Substitutions in a minibinder designed against the co-chaperonin GroES

Target, GroES: MKLRPLHDRVVIRRSEEETKTAGGIVLPGSAAEKPNRGEVVAVGTGRVLDNGEVRALAVKVGDKVVFGPYSGSNTVKVDGEDLLVMSENEILAVVEA

Starting binder: MEEIYRRGMRTFDRMARNEALSALARRWRAEFEEYYEEAEEDLREDDNEELLEFYYENMQEFLIRRVRVFRRLLERERERERAAAAHG

Predicted starting complex, target first:
């Protein structure tokens, strides 16, 4: 199954936050807040411009991204997995390897 | 989903009647049809409301934005024609 968005939207698989053992803070259960990070699994075709052409998105499938603090609320369940759907504008940064 | 598909296809067919913009309208029509086929295939495998809403909203937005862009292109074409007529 391919959940392909259109326009300037992207589909993101949210990363699981590993429990931090360095830095002295381990909060079992209470640290279950999901991080604002994920991997792009699908991208829209791009933004249609006033001249009818399409500007490709700045992110690509496979990119690791950081997104805004409130961007993680729009989900679609696919194959038992909750995936995030958001506009390109809600992505704050691409994490470079 | 069939209703938004048929409406979109008719809309792009009407756009294709404009000779100057026909190639663009046909390209948009093909993209819209391909997306609908992908959506229908996915919904046959996983009949869930969230997925249906996702596809419906994407198709609706695709159509609305292309209609807006087409209107702008048509206005620009008319402006060029008026300028050419005034010059000639």
């Amino acid at each position: 199954m391919k959940l392909r968005p259109l326009h300037d939207r992207v589909v993101i698989r949210r990363s699981e936050e590993e429990t931090k053992t360095a830095g002295g803070i381990v909060l079992p259960g209470s640290a279950a807040e999901k991080p604002n990070r994920g991997e792009v699994v699908a991208v829209g075709t791009g933004r249609v411009l006033d001249n009818g052409e399409v500007r490709a998105l700045a992110v690509k499938v496979g990119d690791k991204v950081v997104f805004g603090p409130y961007s993680g609320s729009n989900t679609v369940k696919v194959d038992g997995e909750d995936l995030l759907v958001m506009s390109e504008n809600e992505i704050l940064a691409v994490v470079e390897a | 989903m069939e209703e938004i598909y048929r409406r979109g296809m008719r809309t792009f067919d009407r756009m294709a009647r404009n000779e100057a913009l026909s190639a663009l309208a046909r390209r948009w029509r093909a993209e819209f049809e391909e997306y609908y086929e992908e959506a229908e295939e996915d919904l046959r495998e996983d009949d869930n409301e969230e997925l249906l809403e996702f596809y419906y909203e994407n198709m609706q937005e695709f159509l609305i934005r292309r209609v807006r862009v087409f209107r702008r292109l048509l206005e620009r074409e008319r402006e060029r024609e008026r300028a050419a007529a005034a010059h000639g």

All structures and binding outcomes described here were predicted by computation, not measured.

Predicted engagement of the target intensified in the N58D variant. The starting binder had no reliable pose, whereas D58, in its third helix, lay against target P5 and L6, hydrogen-bonded to the L6 backbone and formed a salt bridge with target R9. The new negative charge probably helped anchor the helix. This variant became the reference, the best design so far and the basis for further substitutions.

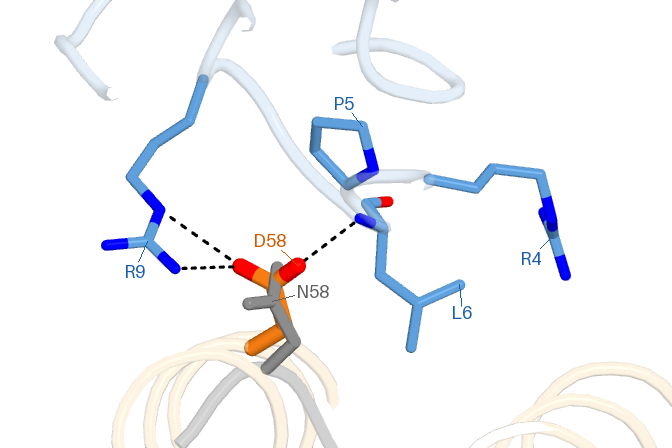
N58D beside target R4, P5, L6 and R9, with the old side chain in gray, the new one in orange and target residues in blue. Here and below, any dashes link polar atoms that lie close in one sampled model; a bond that most other predictions lack is treated as absent in the text.

Under E50D, the predicted affinity scarcely moved. Both glutamate and the shorter aspartate, early in the third helix, rested on target V76 and hydrogen-bonded to the backbone of target K77, so either length seemed to serve. Contacts gained elsewhere brought no clear advantage, and the reference was kept.

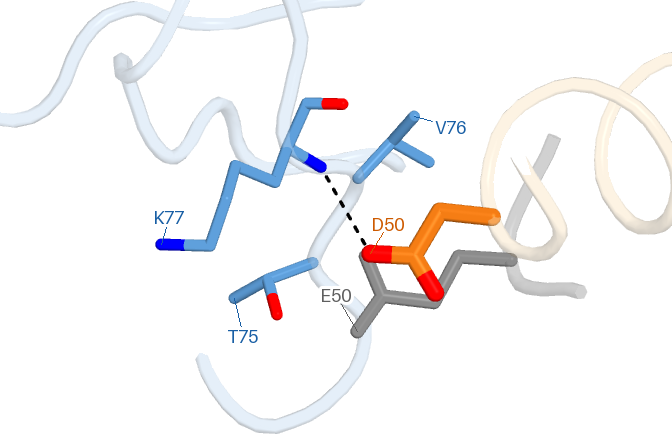
E50D beside target T75, V76 and K77.

The D42A/L51V variant showed improved binding in the model and became the reference. Position 42, in the second helix, touched target M1 before and after. In the third helix, L51 had only grazed target L3 and V76, while V51 settled against M1. Binder F54 also gained contact with target V11, and binder Y55 with L3. Small nonpolar residues may suit the surroundings of the methionine, although neither substitution could be credited separately.

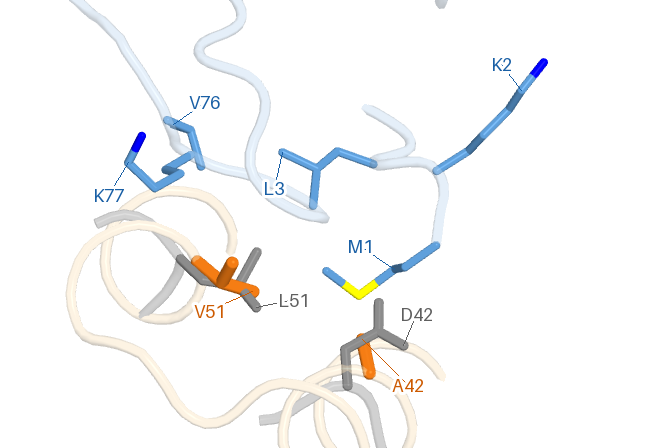
L51V and D42A beside target M1, K2, L3, V76 and K77.

The binder bearing E38R was predicted to hold the target less well than the reference. E38, in the second helix, had formed a salt bridge with target R4. Arginine put a positive charge beside R4 instead, and binder Y35 lost its packing there. Repulsion replacing attraction was the likely cause, and E38 was retained.

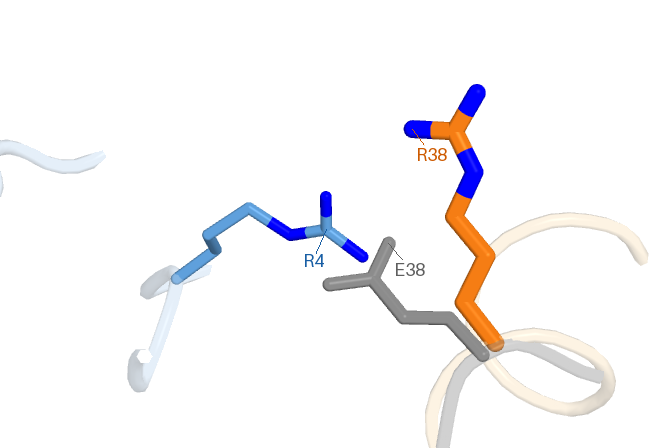
E38R beside target R4.

Modelled engagement waned sharply with F54Q, which was discarded. F54, in the third helix, had nestled against target L3, R4, P5, V11 and V85, but the glutamine variant had no dependable pose. A polar amide was presumably a poor replacement for an aromatic ring on this largely hydrophobic patch.

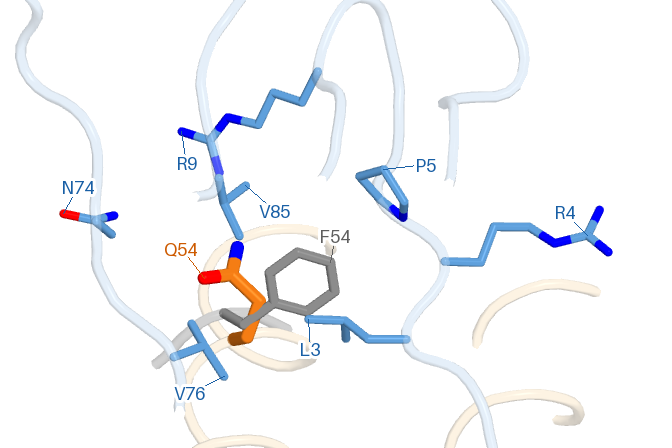
F54Q among target L3, R4, P5, R9, N74, V76 and V85.

Under A42G, the computed affinity stayed about level, and the reference stood. Alanine had packed against target M1, which glycine hardly reached. Either the methyl group contributed little, or new hydrogen bonds from binder N48 to target K77 and binder R65 to target H7 offset its loss.

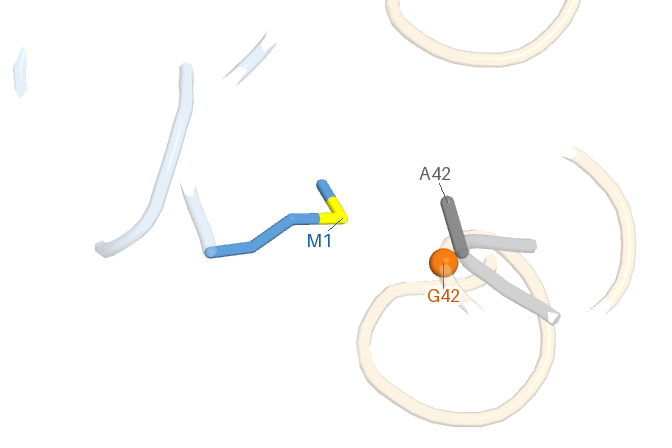
A42G beside target M1.

The F54E variant showed greatly reduced predicted binding and was dropped. The ring's contacts around target L3, P5 and V85 again gave way to an uncertain pose. Although target R4 was nearby, burying a carboxylate among nonpolar groups would probably cost more than any attraction could repay.

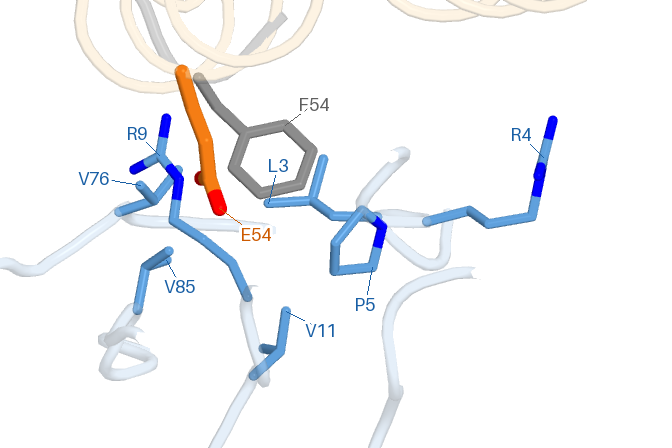
F54E laid onto the earlier design's pose, among target L3, R4, P5, R9, V11, V76 and V85.

The binder bearing E50D, now alongside A42 and V51, was expected to bind about as well as the reference. Aspartate again preserved the contacts with target V76 and K77. Binder loop residues D46 and N48 gained hydrogen bonds to the backbone of target D79 and K77, respectively, but the reference was not displaced.

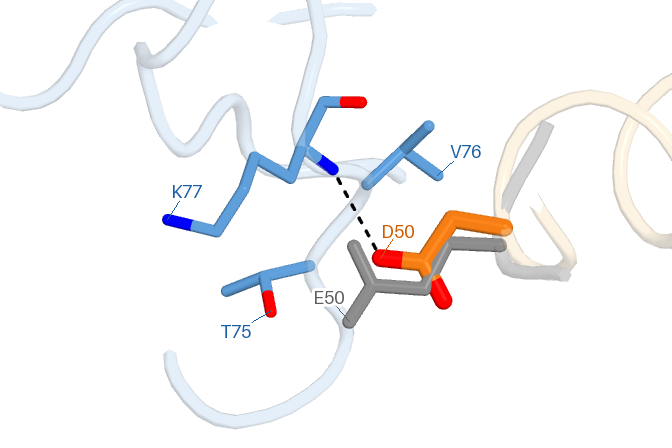
E50D beside target T75, V76 and K77.

Predicted engagement fell steeply in the Y55M variant, so tyrosine stayed. Y55, in the third helix, had leaned on target L3, whereas methionine made no consistent target contact, and binder Y35 lost its packing on target R4. The ring may have helped hold the binder's helices in position, though the contacts did not establish this.

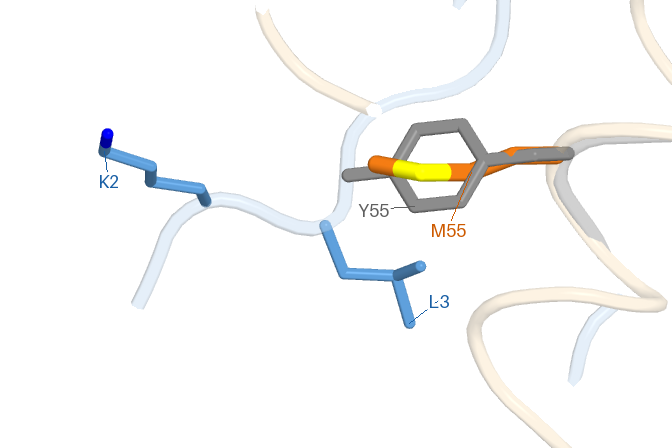
Y55M beside target K2 and L3.

Under R65I, the predicted affinity moved upward, giving a new reference. R65, in the third helix, had touched target H7 but lay near the positive charge of target R47. Isoleucine kept the H7 contact and added packing on target V48, plausibly exchanging repulsion for a hydrophobic fit. Binder R66 and V69 lost their packing on V48, and Y55 lost its packing on target L3, suggesting that this contact alone did not explain the value of Y55.

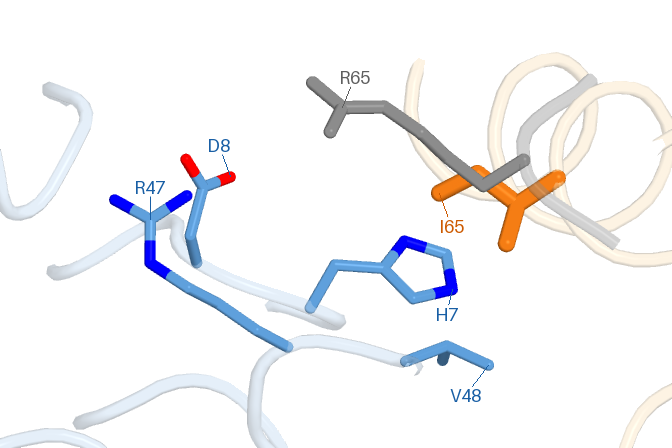
R65I beside target H7, D8, R47 and V48.

The V51L/F54M variant showed much weaker binding in the model and was set aside. Binder V51 had touched target M1, and F54 had covered a patch including target L3, P5, V76 and V85; afterwards, no pose could be trusted. Since earlier references had tolerated L51, suspicion fell on flexible methionine replacing the flat ring, but the pair did not prove it.

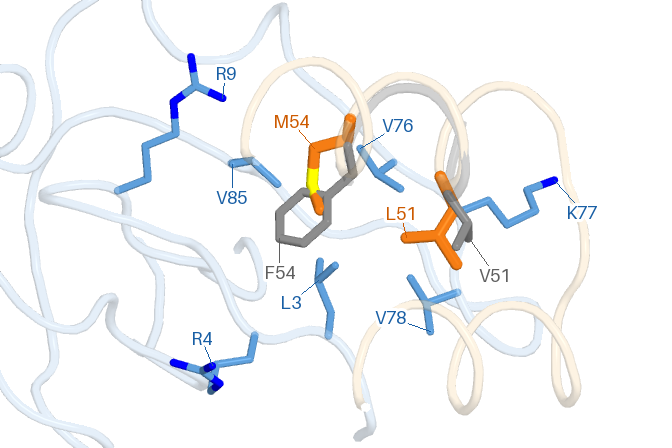
F54M and V51L among target L3, R4, R9, V76, K77, V78 and V85.

The binder bearing E50D and D58V was predicted to bind better than the reference and replaced it. Binder D50 kept the contacts with target V76 and K77 without the glutamate's closeness to the like charge of target D82. V58 packed on target L6 and R9, giving up the aspartate's backbone hydrogen bond and salt bridge. Binder E57 also lost its bridge to R9, but binder E61 formed one and hydrogen-bonded to target H7, despite approaching target D8. The earlier neutrality of E50D pointed toward D58V as the cause, although neither was isolated in this background.

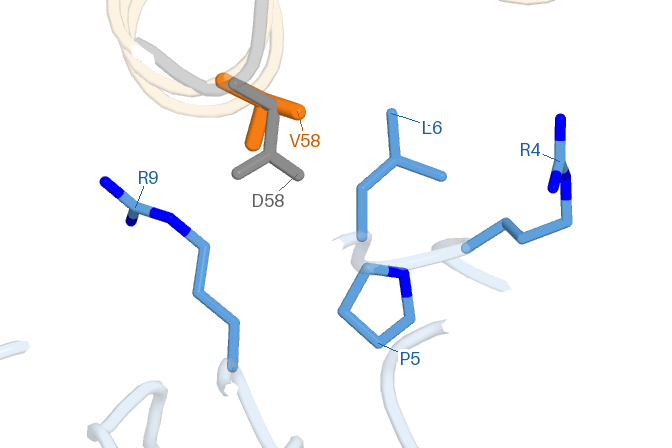
D58V beside target R4, P5, L6 and R9.

Computed engagement dropped markedly with Y35H/D46G, which left no credible pose and was not kept. Y35, in the second helix, had packed on target R4 and L6 and hydrogen-bonded to the R4 backbone. Loop residue D46 had touched target M1 and bonded to the backbone of target D79. Histidine's shorter reach, glycine's missing side chain, or both could have been responsible.

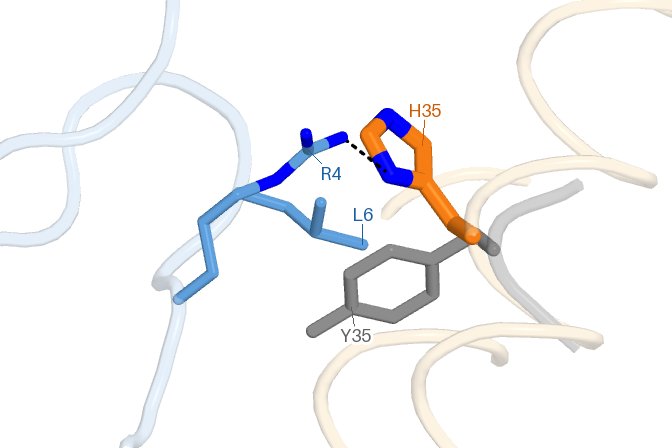
Y35H beside target R4 and L6.

Under E57Q/R66H, both in the third helix, the predicted affinity moved far downward, and the reference remained. E57 had only brushed target R9, and Q57 made no lasting contact. R66 had hydrogen-bonded to target H7, whereas H66 merely skimmed H7 and target V48. Packing of binder V58 on R9 and binder E61 on H7 also disappeared, suggesting a wider disturbance that could not be assigned to either substitution.

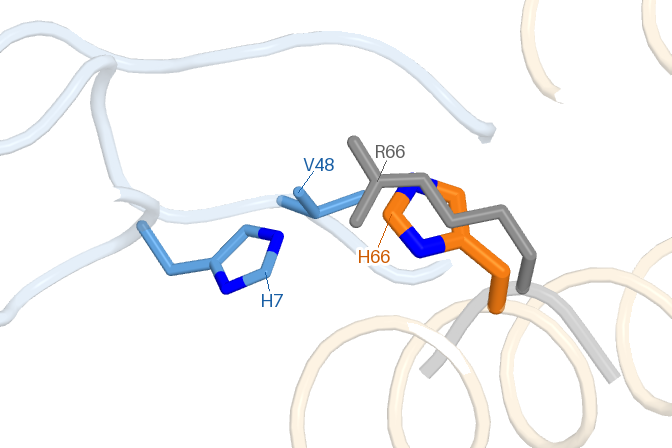
R66H beside target H7 and V48.

The R66Q variant showed sharply reduced predicted binding and was not adopted. Glutamine preserved the hydrogen bond to target H7, so that bond did not account for the difference. However, binder E61 lost its bond and packing with H7, and binder V58 its packing on target R9. Arginine's length or charge may have supported this neighboring arrangement.

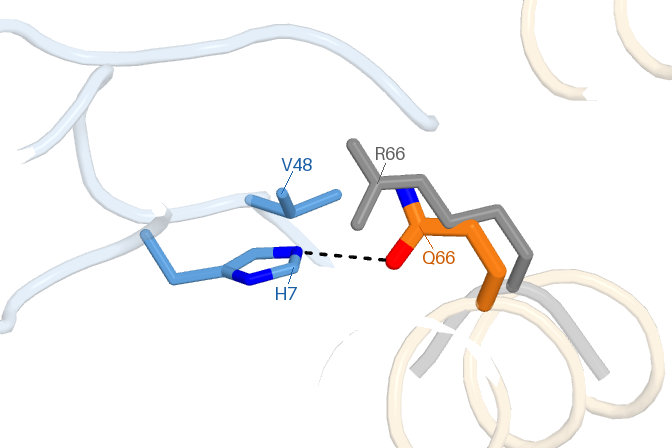
R66Q beside target H7 and V48.

The binder bearing V58D and E61D was expected to bind roughly as well as the reference, which was retained. D58 kept valine's packing on target L6 and R9 and recovered the L6 backbone bond and R9 salt bridge, while binder E57 also paired with R9 again. The shorter D61 lost its own bridge to R9 and hardly reached target H7. Gains and losses apparently balanced, suggesting that R9 could accept an acidic partner from different positions.

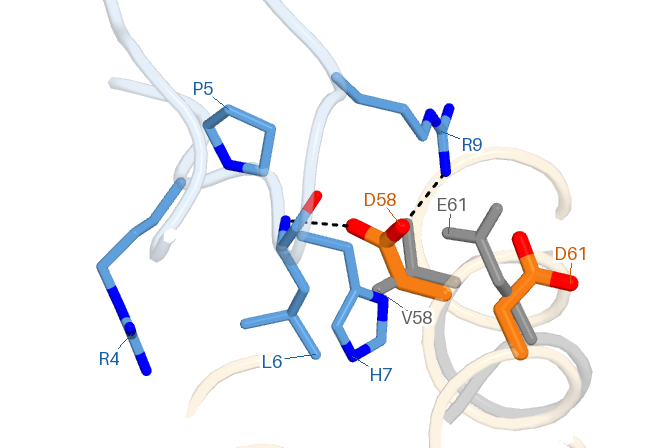
V58D and E61D beside target R4, P5, L6, H7 and R9.

Predicted engagement waned severely in the E61L/V69P variant, which had no reliable pose and was discarded. Leucine could not reproduce the polar bonds of E61 to target H7 and R9. Binder V69 had only skirted the target from V48 to G52, but proline lacks a backbone amide hydrogen and may have distorted the third helix. The two effects could not be separated.

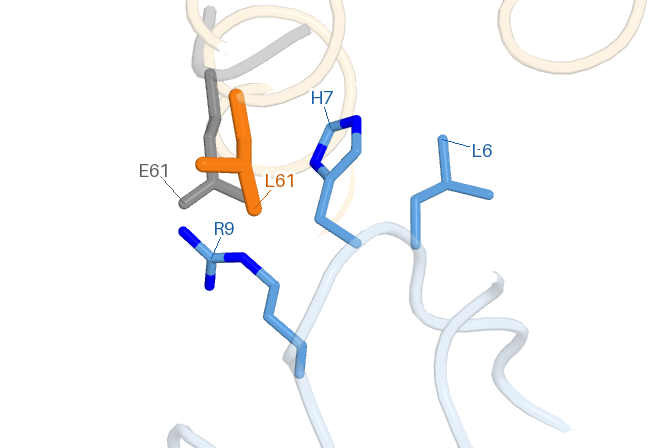
E61L laid onto the earlier design's pose, beside target L6, H7 and R9.

Under N48L/R72I, the modelled affinity fell greatly, the pose became uncertain, and the reference was kept. Binder N48, in the loop, had hydrogen-bonded to the backbone of target K77, and binder R72, in the third helix, had formed a salt bridge with target D50. Nonpolar side chains cannot supply such bonds, so either loss might have mattered.

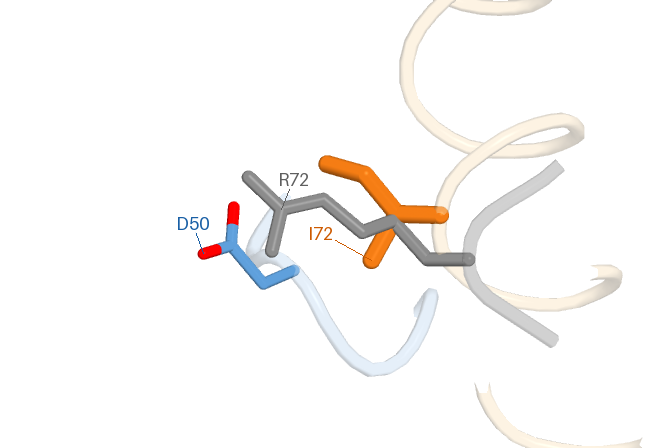
R72I beside target D50.

The best design overall was the E50D/D58V variant, which differed from the start by D42A, E50D, L51V, N58V and R65I. It had a confidently modelled interface and far better predicted binding than the starting binder.

Final binder: MEEIYRRGMRTFDRMARNEALSALARRWRAEFEEYYEEAEEALREDDNEDVLEFYYEVMQEFLIIRVRVFRRLLERERERERAAAAHG

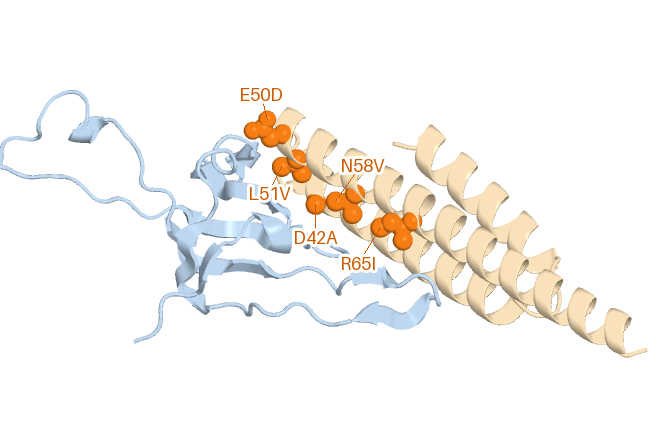
The whole final complex, with the target in pale blue, the binder in pale orange and side chains that differ from the start as orange spheres.

The predictions favored a binder with a hydrophobic center and well-matched polar edges. They favored an aromatic F54 against target L3, P5, V76 and V85, with tyrosines at binder positions 35 and 55, and I65 against target H7 and V48. Binder F62 also packed on target L6 and H7 but was never varied. Target R4 was best served by an acid at binder position 38, and target R9 had an acidic partner at 58 or 61 in every improved design, with valine suiting 58 when E61 took that role. Arginine was preferred at 66. Binder position 50 accepted either acid, and 42 accepted alanine or glycine beside target M1, which V51 also touched. On the weaker evidence of paired substitutions, the predictions also favored keeping binder D46 and N48 for hydrogen bonds to the target backbone, and R72 opposite target D50. They disfavored polar residues at 54, positive charge facing target R4 or R47, and possibly proline within the third helix.